# Shaping a minibinder against a DUF7793 protein

Our target was a DUF7793 domain-containing protein from a Flavobacteriales bacterium: MSHAFTYQAPYGTFHFSEGLLTVELAEDLIVDLPLMQRVSAQRLELLGDREVAELIVIPRAHLLLDRAALTWMAQASSLSGVHHRAIVVPAHLLVWRDRLYQMISRLRPNVRVFRNRRVAKAWLQDRAGTFTPRTAERTEASLEMGVEVSG

We started from this 79-residue minibinder: QYPYESPEEQRRADRDLARRTLRVMARLGARELGEPPEPVTEEDIEQFAEFLAGFDAESRERRRRLVERAERRLGIPPQ

Folding the sequences together gives this model.
Amino acid sequence: MSHAFTYQAPYGTFHFSEGLLTVELAEDLIVDLPLMQRVSAQRLELLGDREVAELIVIPRAHLLLDRAALTWMAQASSLSGVHHRAIVVPAHLLVWRDRLYQMISRLRPNVRVFRNRRVAKAWLQDRAGTFTPRTAERTEASLEMGVEVSG
Amino acid sequence: QYPYESPEEQRRADRDLARRTLRVMARLGARELGEPPEPVTEEDIEQFAEFLAGFDAESRERRRRLVERAERRLGIPPQ
């Protein structure tokens, strides 16, 4: 259940570790609605109903991005099992689509588009802490008397 | 990288592929969203052509084929 794994498909690589699913899409794809629906179906098959943070990486070599696919990725029906989603889009694909990406972020605060993979991962790690109630962790440390937060 | 054609010919080919790429990207998904295609400026085309110039010949050919597939899906006449 909490085991790390890597799964390779023709359209991309899925890597899971410590609550983070990373999907690196293959080059030379049309990133369209059917593709992203397939990615979602594959996630559900690999992880069932386990809730994850999801990092989707569109490689530098992708040239074609479908606006409906990005919009769908911000819709509730695409987020079953995903508490936060970060999408890394190379800067050249964002040249004239900034408005759409910003609109997606405003519609779903738990879905965000990034230009930098490191920044996207940091955002997911920060939001995973925000999403995971600190109350549960605090309960254990408070009751132990003389010892505070476990690391 | 060297082209089998002049540098000027390669720049024109990259600009053409950039224009075609941005034209299809402006249309992909727009109908599904009920939105008009986004405008594509000459500045956009030049920026994208510079990005394409960093690819080798094999990568350019794969992208040309991808763009052609998208053009057929969208009903854009081939060039």

Let's begin with the site. The target offered a hydrophobic patch of L63, L64, L93 and W96, bordered by H92 and the charged D28, D32, D66 and R67. The binder laid helix 1 across this patch, reached target H92 with helix 2, and met target D28 and D32 with arginines from helix 3.

All structures and binding effects here were computed rather than measured, and may be mistaken. Each variant was built from, and compared with, the best design so far, which we'll call the reference. Mutations always refer to the binder.

## 1. G29M

G29, in helix 1, lightly brushed target D66 and A68. Methionine here was predicted to diminish binding sharply. The binder could no longer be placed reliably, perhaps because a long side chain had no room.

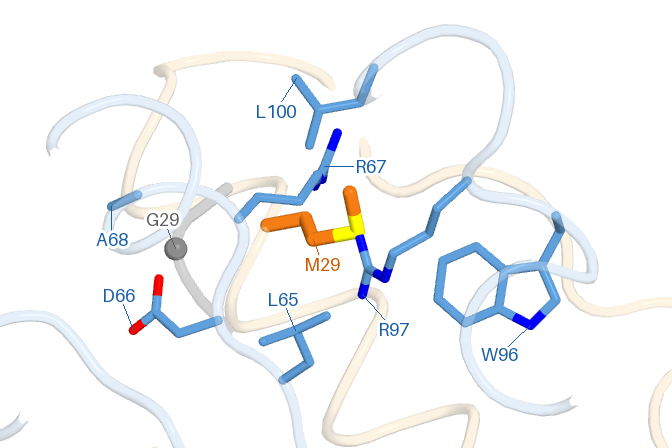
G29M overlaid on the reference pose, with the old residue gray, the new one orange, and target residues including D66, R67 and A68 blue. Dashes in these pictures mark polar contacts in a single prediction; the description keeps to bonds found in a majority of the models.

## 2. G29S

What about serine at the same spot, beside target D66 and A68? Predicted affinity decreased, though less than with methionine. The pose was again uncertain, suggesting that even a small side chain crowded the target.

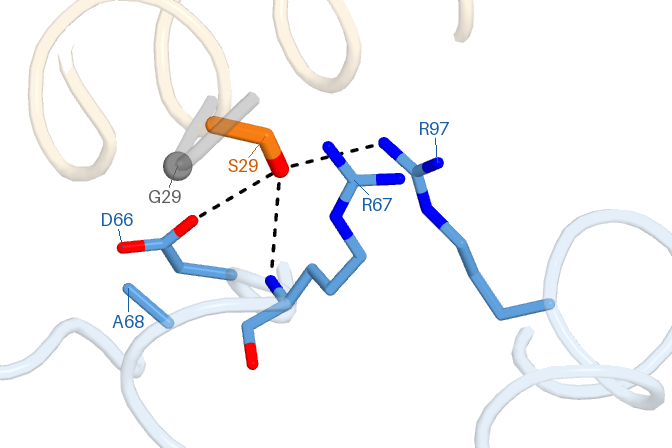
G29S with target D66, R67, A68 and R97.

## 3. D44Y

In helix 2, D44 made glancing contact with target V95 and W96. Tyrosine was predicted to boost binding, and this variant became the reference. Y44 only grazed target V95, and binder A26 lost its backbone hydrogen bond to target R67, so the contacts did not explain the gain. Possibly an aromatic ring suited these hydrophobic neighbors better than a charge.

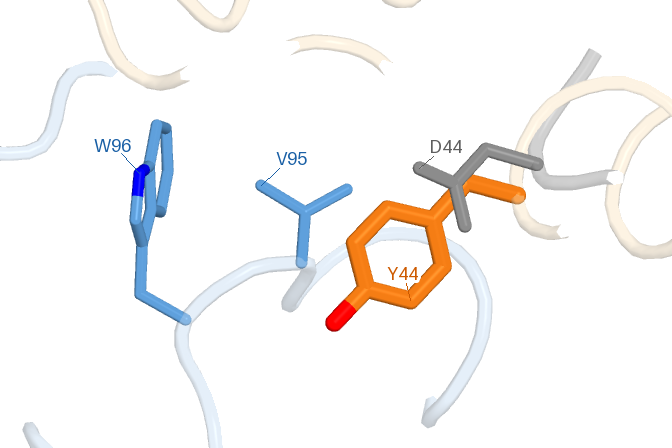
D44Y with target V95 and W96.

## 4. F51Y

F51, also in helix 2, rested against target H92. Adding a hydroxyl was computed to be unfavorable. Yet Y51 kept that contact and formed hydrogen bonds to target H92 and the backbone of target R60. These may not have repaid the cost of stripping water from the hydroxyl.

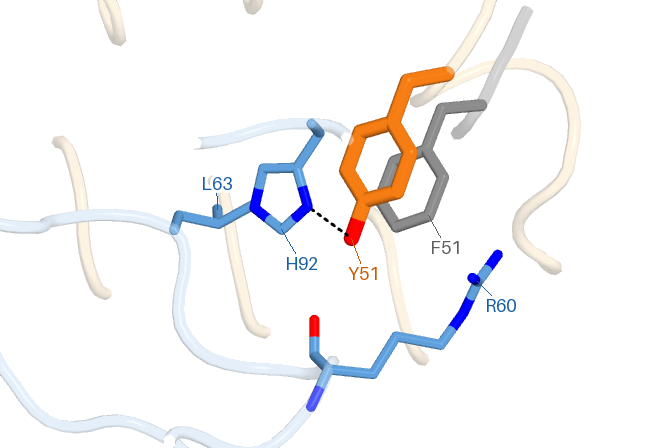
F51Y with target R60, L63 and H92.

## 5. M25R

M25 reached from helix 1 in among target L64, L93 and W96. With arginine, predicted affinity decreased steeply. No dependable pose emerged, plausibly because burying a charge among hydrophobic side chains is costly.

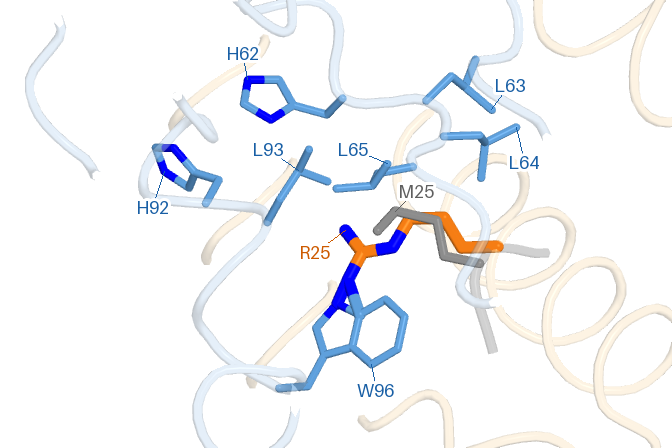
M25R with target residues including L64, L93 and W96.

## 6. M25I

Now take isoleucine in place of that methionine, facing target L64, L93 and W96. It was predicted to be very harmful, and left the binder's placement unresolved. Hydrophobicity alone was apparently insufficient: this spot probably needed a side chain both nonpolar and, like methionine, long and unbranched.

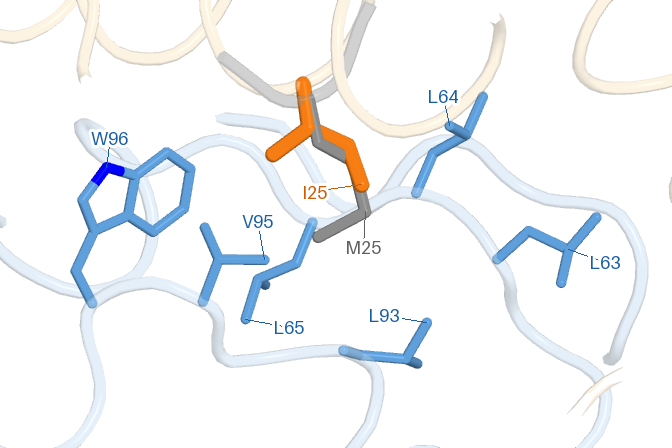
M25I overlaid on the reference pose, near target L64, L93 and W96.

## 7. F48Y

F48, in helix 2, leaned on target H92. Tyrosine was predicted to diminish binding. The ring still met that histidine, so the contacts offered no clear explanation.

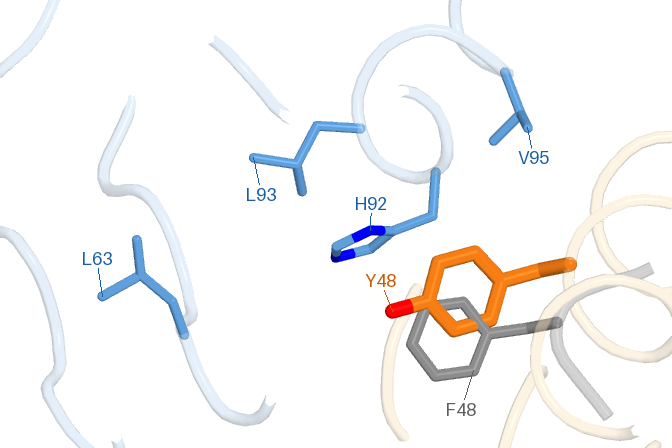
F48Y with target L63, H92, L93 and V95.

## 8. F55H

F55, in the loop after helix 2, just skimmed target R60. Histidine was computed to be strongly unfavorable. The complex became uncertain, hinting that phenylalanine did more than its slight contact implied, perhaps supporting the binder's own fold.

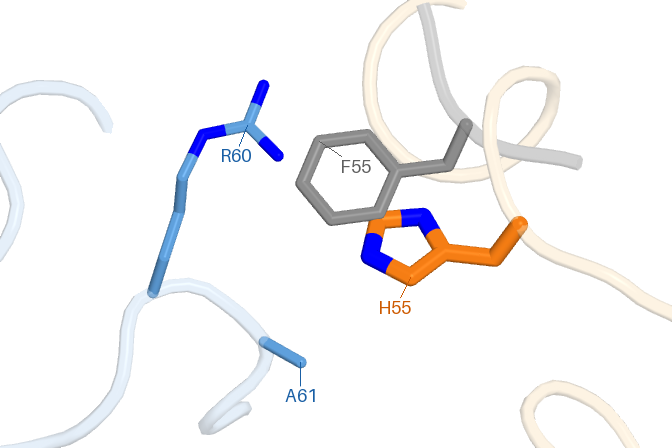
F55H with target R60 and A61.

## 9. T21D

Back in helix 1, T21 made faint contact with target L64. Aspartate was predicted to be harmful. D21 found no lasting partner, binder M25 lost contact with target L93, and binder E38 lost its salt bridge to target R67. A charge beside the hydrophobic patch may have unsettled the helix's seating.

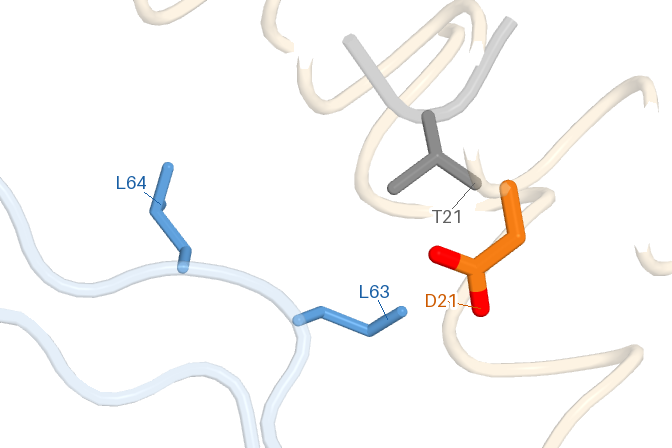
T21D with target L63 and L64.

## 10. L33V

L33, in helix 1, lay against target R67 and A68. Shortening it to valine was predicted to be harmless but brought no gain, so the reference kept leucine. Valine reached both residues too, suggesting that the extra length mattered little.

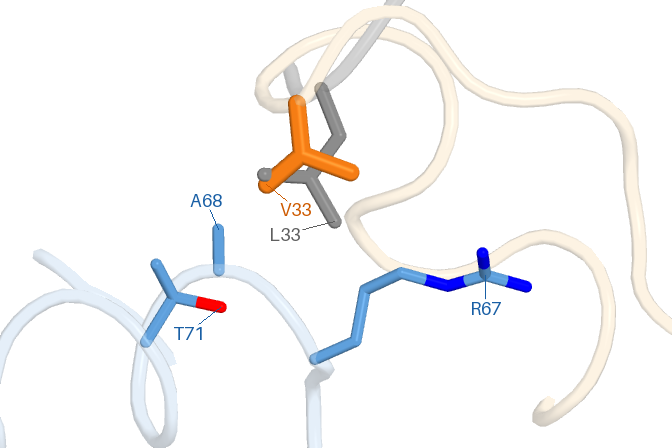
L33V with target R67, A68 and T71.

## 11. F55E

Here glutamate replaced the loop residue F55, which grazed target R60. Predicted affinity decreased greatly. Despite the chance of pairing opposite charges, no trustworthy pose appeared. Together with histidine, this pointed to a need for a large nonpolar side chain.

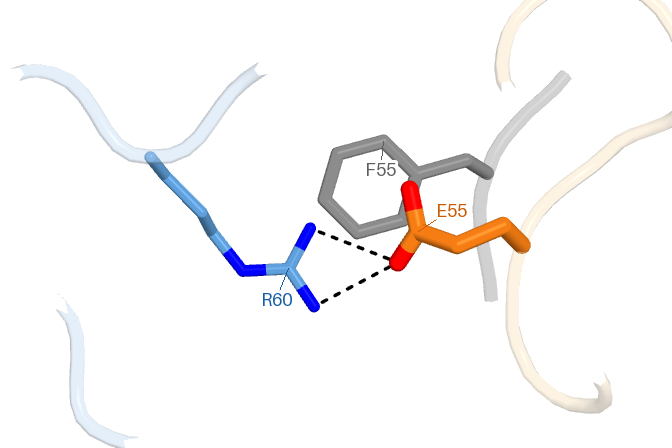
F55E with target R60.

## 12. G29Q

Glutamine replaced G29, where helix 1 passed close to target D66 and A68. This was computed to be highly unfavorable, with no well-defined complex. A polar side chain thus fared much like methionine, so size seemed the likely problem.

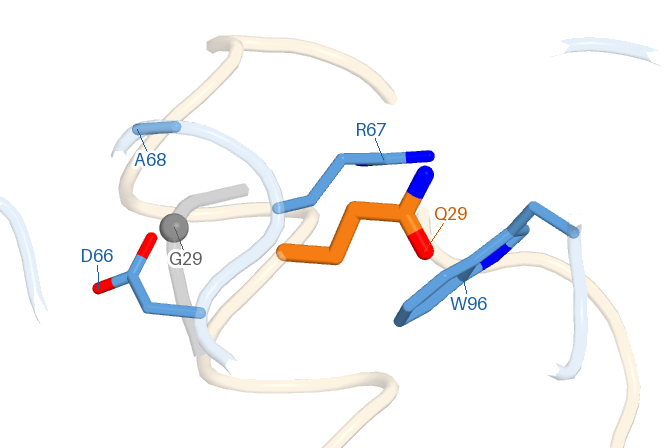
G29Q overlaid on the reference pose, with target D66, R67, A68 and W96.

## 13. E32S

One helical turn along, E32 sat near target D66, another acidic residue. With serine, predicted affinity increased, and E32S joined D44Y in the reference. S32 hydrogen-bonded to target D66, probably turning repulsion into attraction. Binder M25 also gained contact with target L65, and binder Y44 settled against target V95.

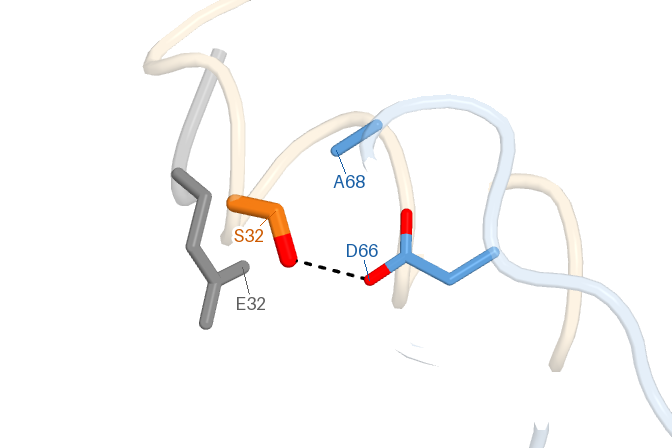
E32S with target D66 and A68.

## 14. F48Y with S32 present

In the updated reference, F48 still contacted target H92. Tyrosine was now predicted to diminish binding severely. Y48 kept that contact, but binder V24 lost target L64, and binder R62 lost its salt bridge to target D28. Binder R62 and R63 gained contacts with target H62. The hydroxyl may have shifted the binder, though its earlier penalty came without these changes.

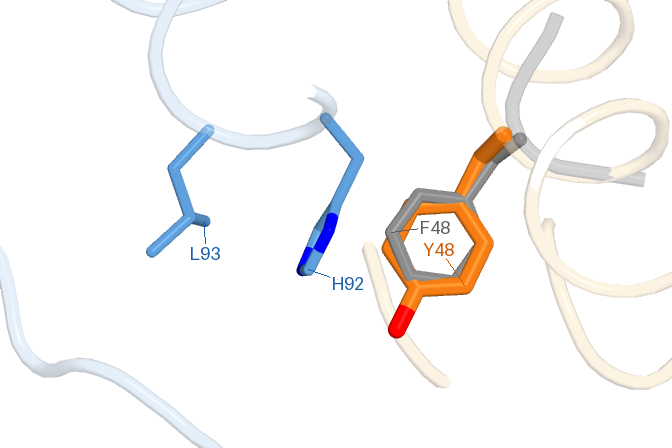
F48Y with target H92 and L93.

## 15. L28H

L28, in helix 1, pressed against target D66. Histidine was predicted to be very harmful. Although it could in principle hydrogen-bond to aspartate, no reliable arrangement was found. Leucine's shape and nonpolar surface may have helped seat the helix.

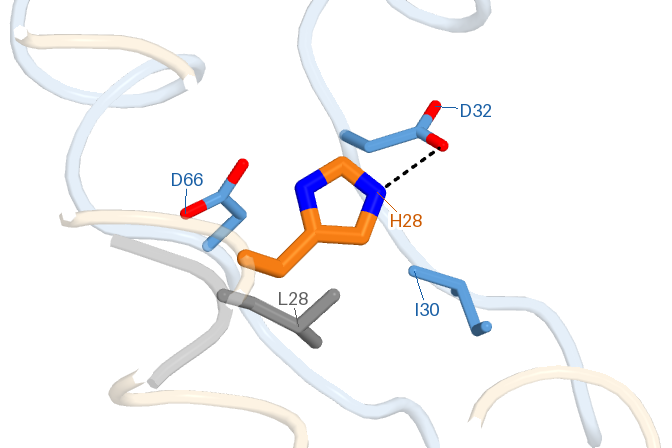
L28H with target I30, D32 and D66.

## 16. L66V

From helix 3, L66 touched target D28, L29, H62, L63 and L64. Valine left predicted affinity about unchanged and was not carried forward. V66 retained only target D28 and L64, while binder R62 lost contacts with target E27 and H62. Gains elsewhere may have compensated: binder T21 met target L63 and L64, and binder L22 met target V95.

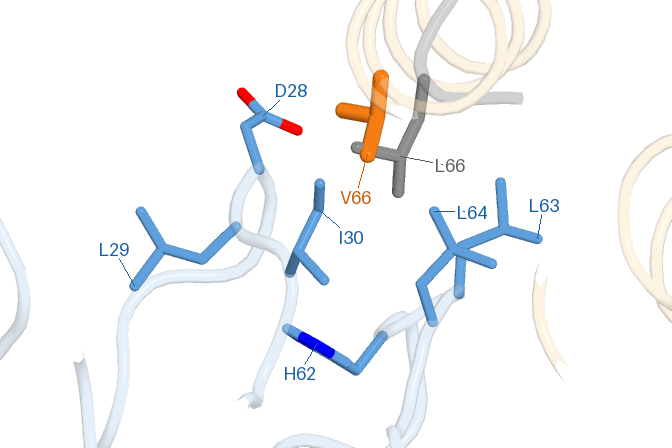
L66V with target D28, L29, I30, H62, L63 and L64.

## 17. R63Q

Binder R63, in helix 3, hydrogen-bonded to the backbone of target L63. Glutamine was computed to be favorable and entered the reference. Q63 only brushed target H62, L63 and L64. However, binder P36 and P39 gained backbone hydrogen bonds to target R67 and W96, respectively, and binder F51 reached target A61. The shorter, neutral side chain may have let the rest of the binder settle closer.

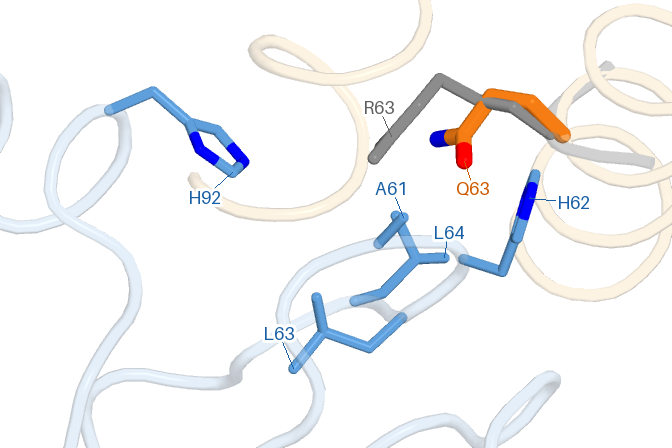
R63Q with target A61, H62, L63, L64 and H92.

## What this target wants

The best design carried D44Y/E32S/R63Q, a combination predicted to boost binding greatly over the start: QYPYESPEEQRRADRDLARRTLRVMARLGARSLGEPPEPVTEEYIEQFAEFLAGFDAESRERQRRLVERAERRLGIPPQ

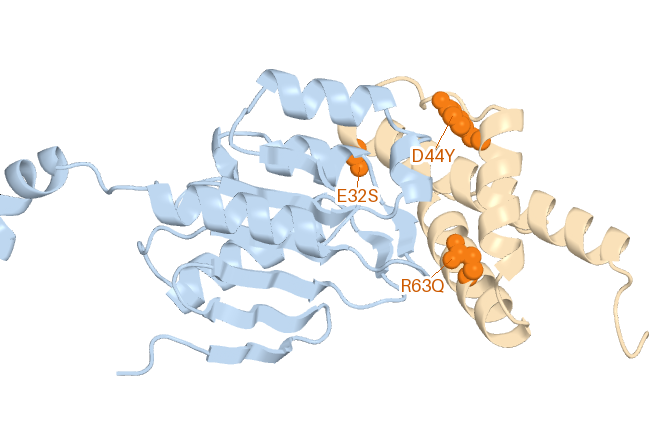
The final complex, with the target pale blue, the binder pale orange, and the side chains of D44Y/E32S/R63Q as orange spheres.

So what should we take away? The predictions favored a closely fitted helix 1, with flexible, nonpolar M25 among target L64, L65, L93 and W96. Beside target D66, they favored leucine at binder position 28, glycine at 29, and a small hydrogen-bond donor at 32. They also favored aromatic rings on the binder: Y44 against target W96, F48 and F51 against target H92, and F55 against target A61 and H62.

Around this core, binder E35 and E38 paired with target R67, binder R62 with target E27 and D28, and binder R73 with target D32, although none of these was mutated. Binder position 63 did better with glutamine than arginine, while 33 and 66 tolerated valine.

On the binder, the predictions argued against side chains at 29, charge or branching at 25, acids at 21 and 32, polar replacements at 28 and 55, and added hydroxyls at 48 and 51.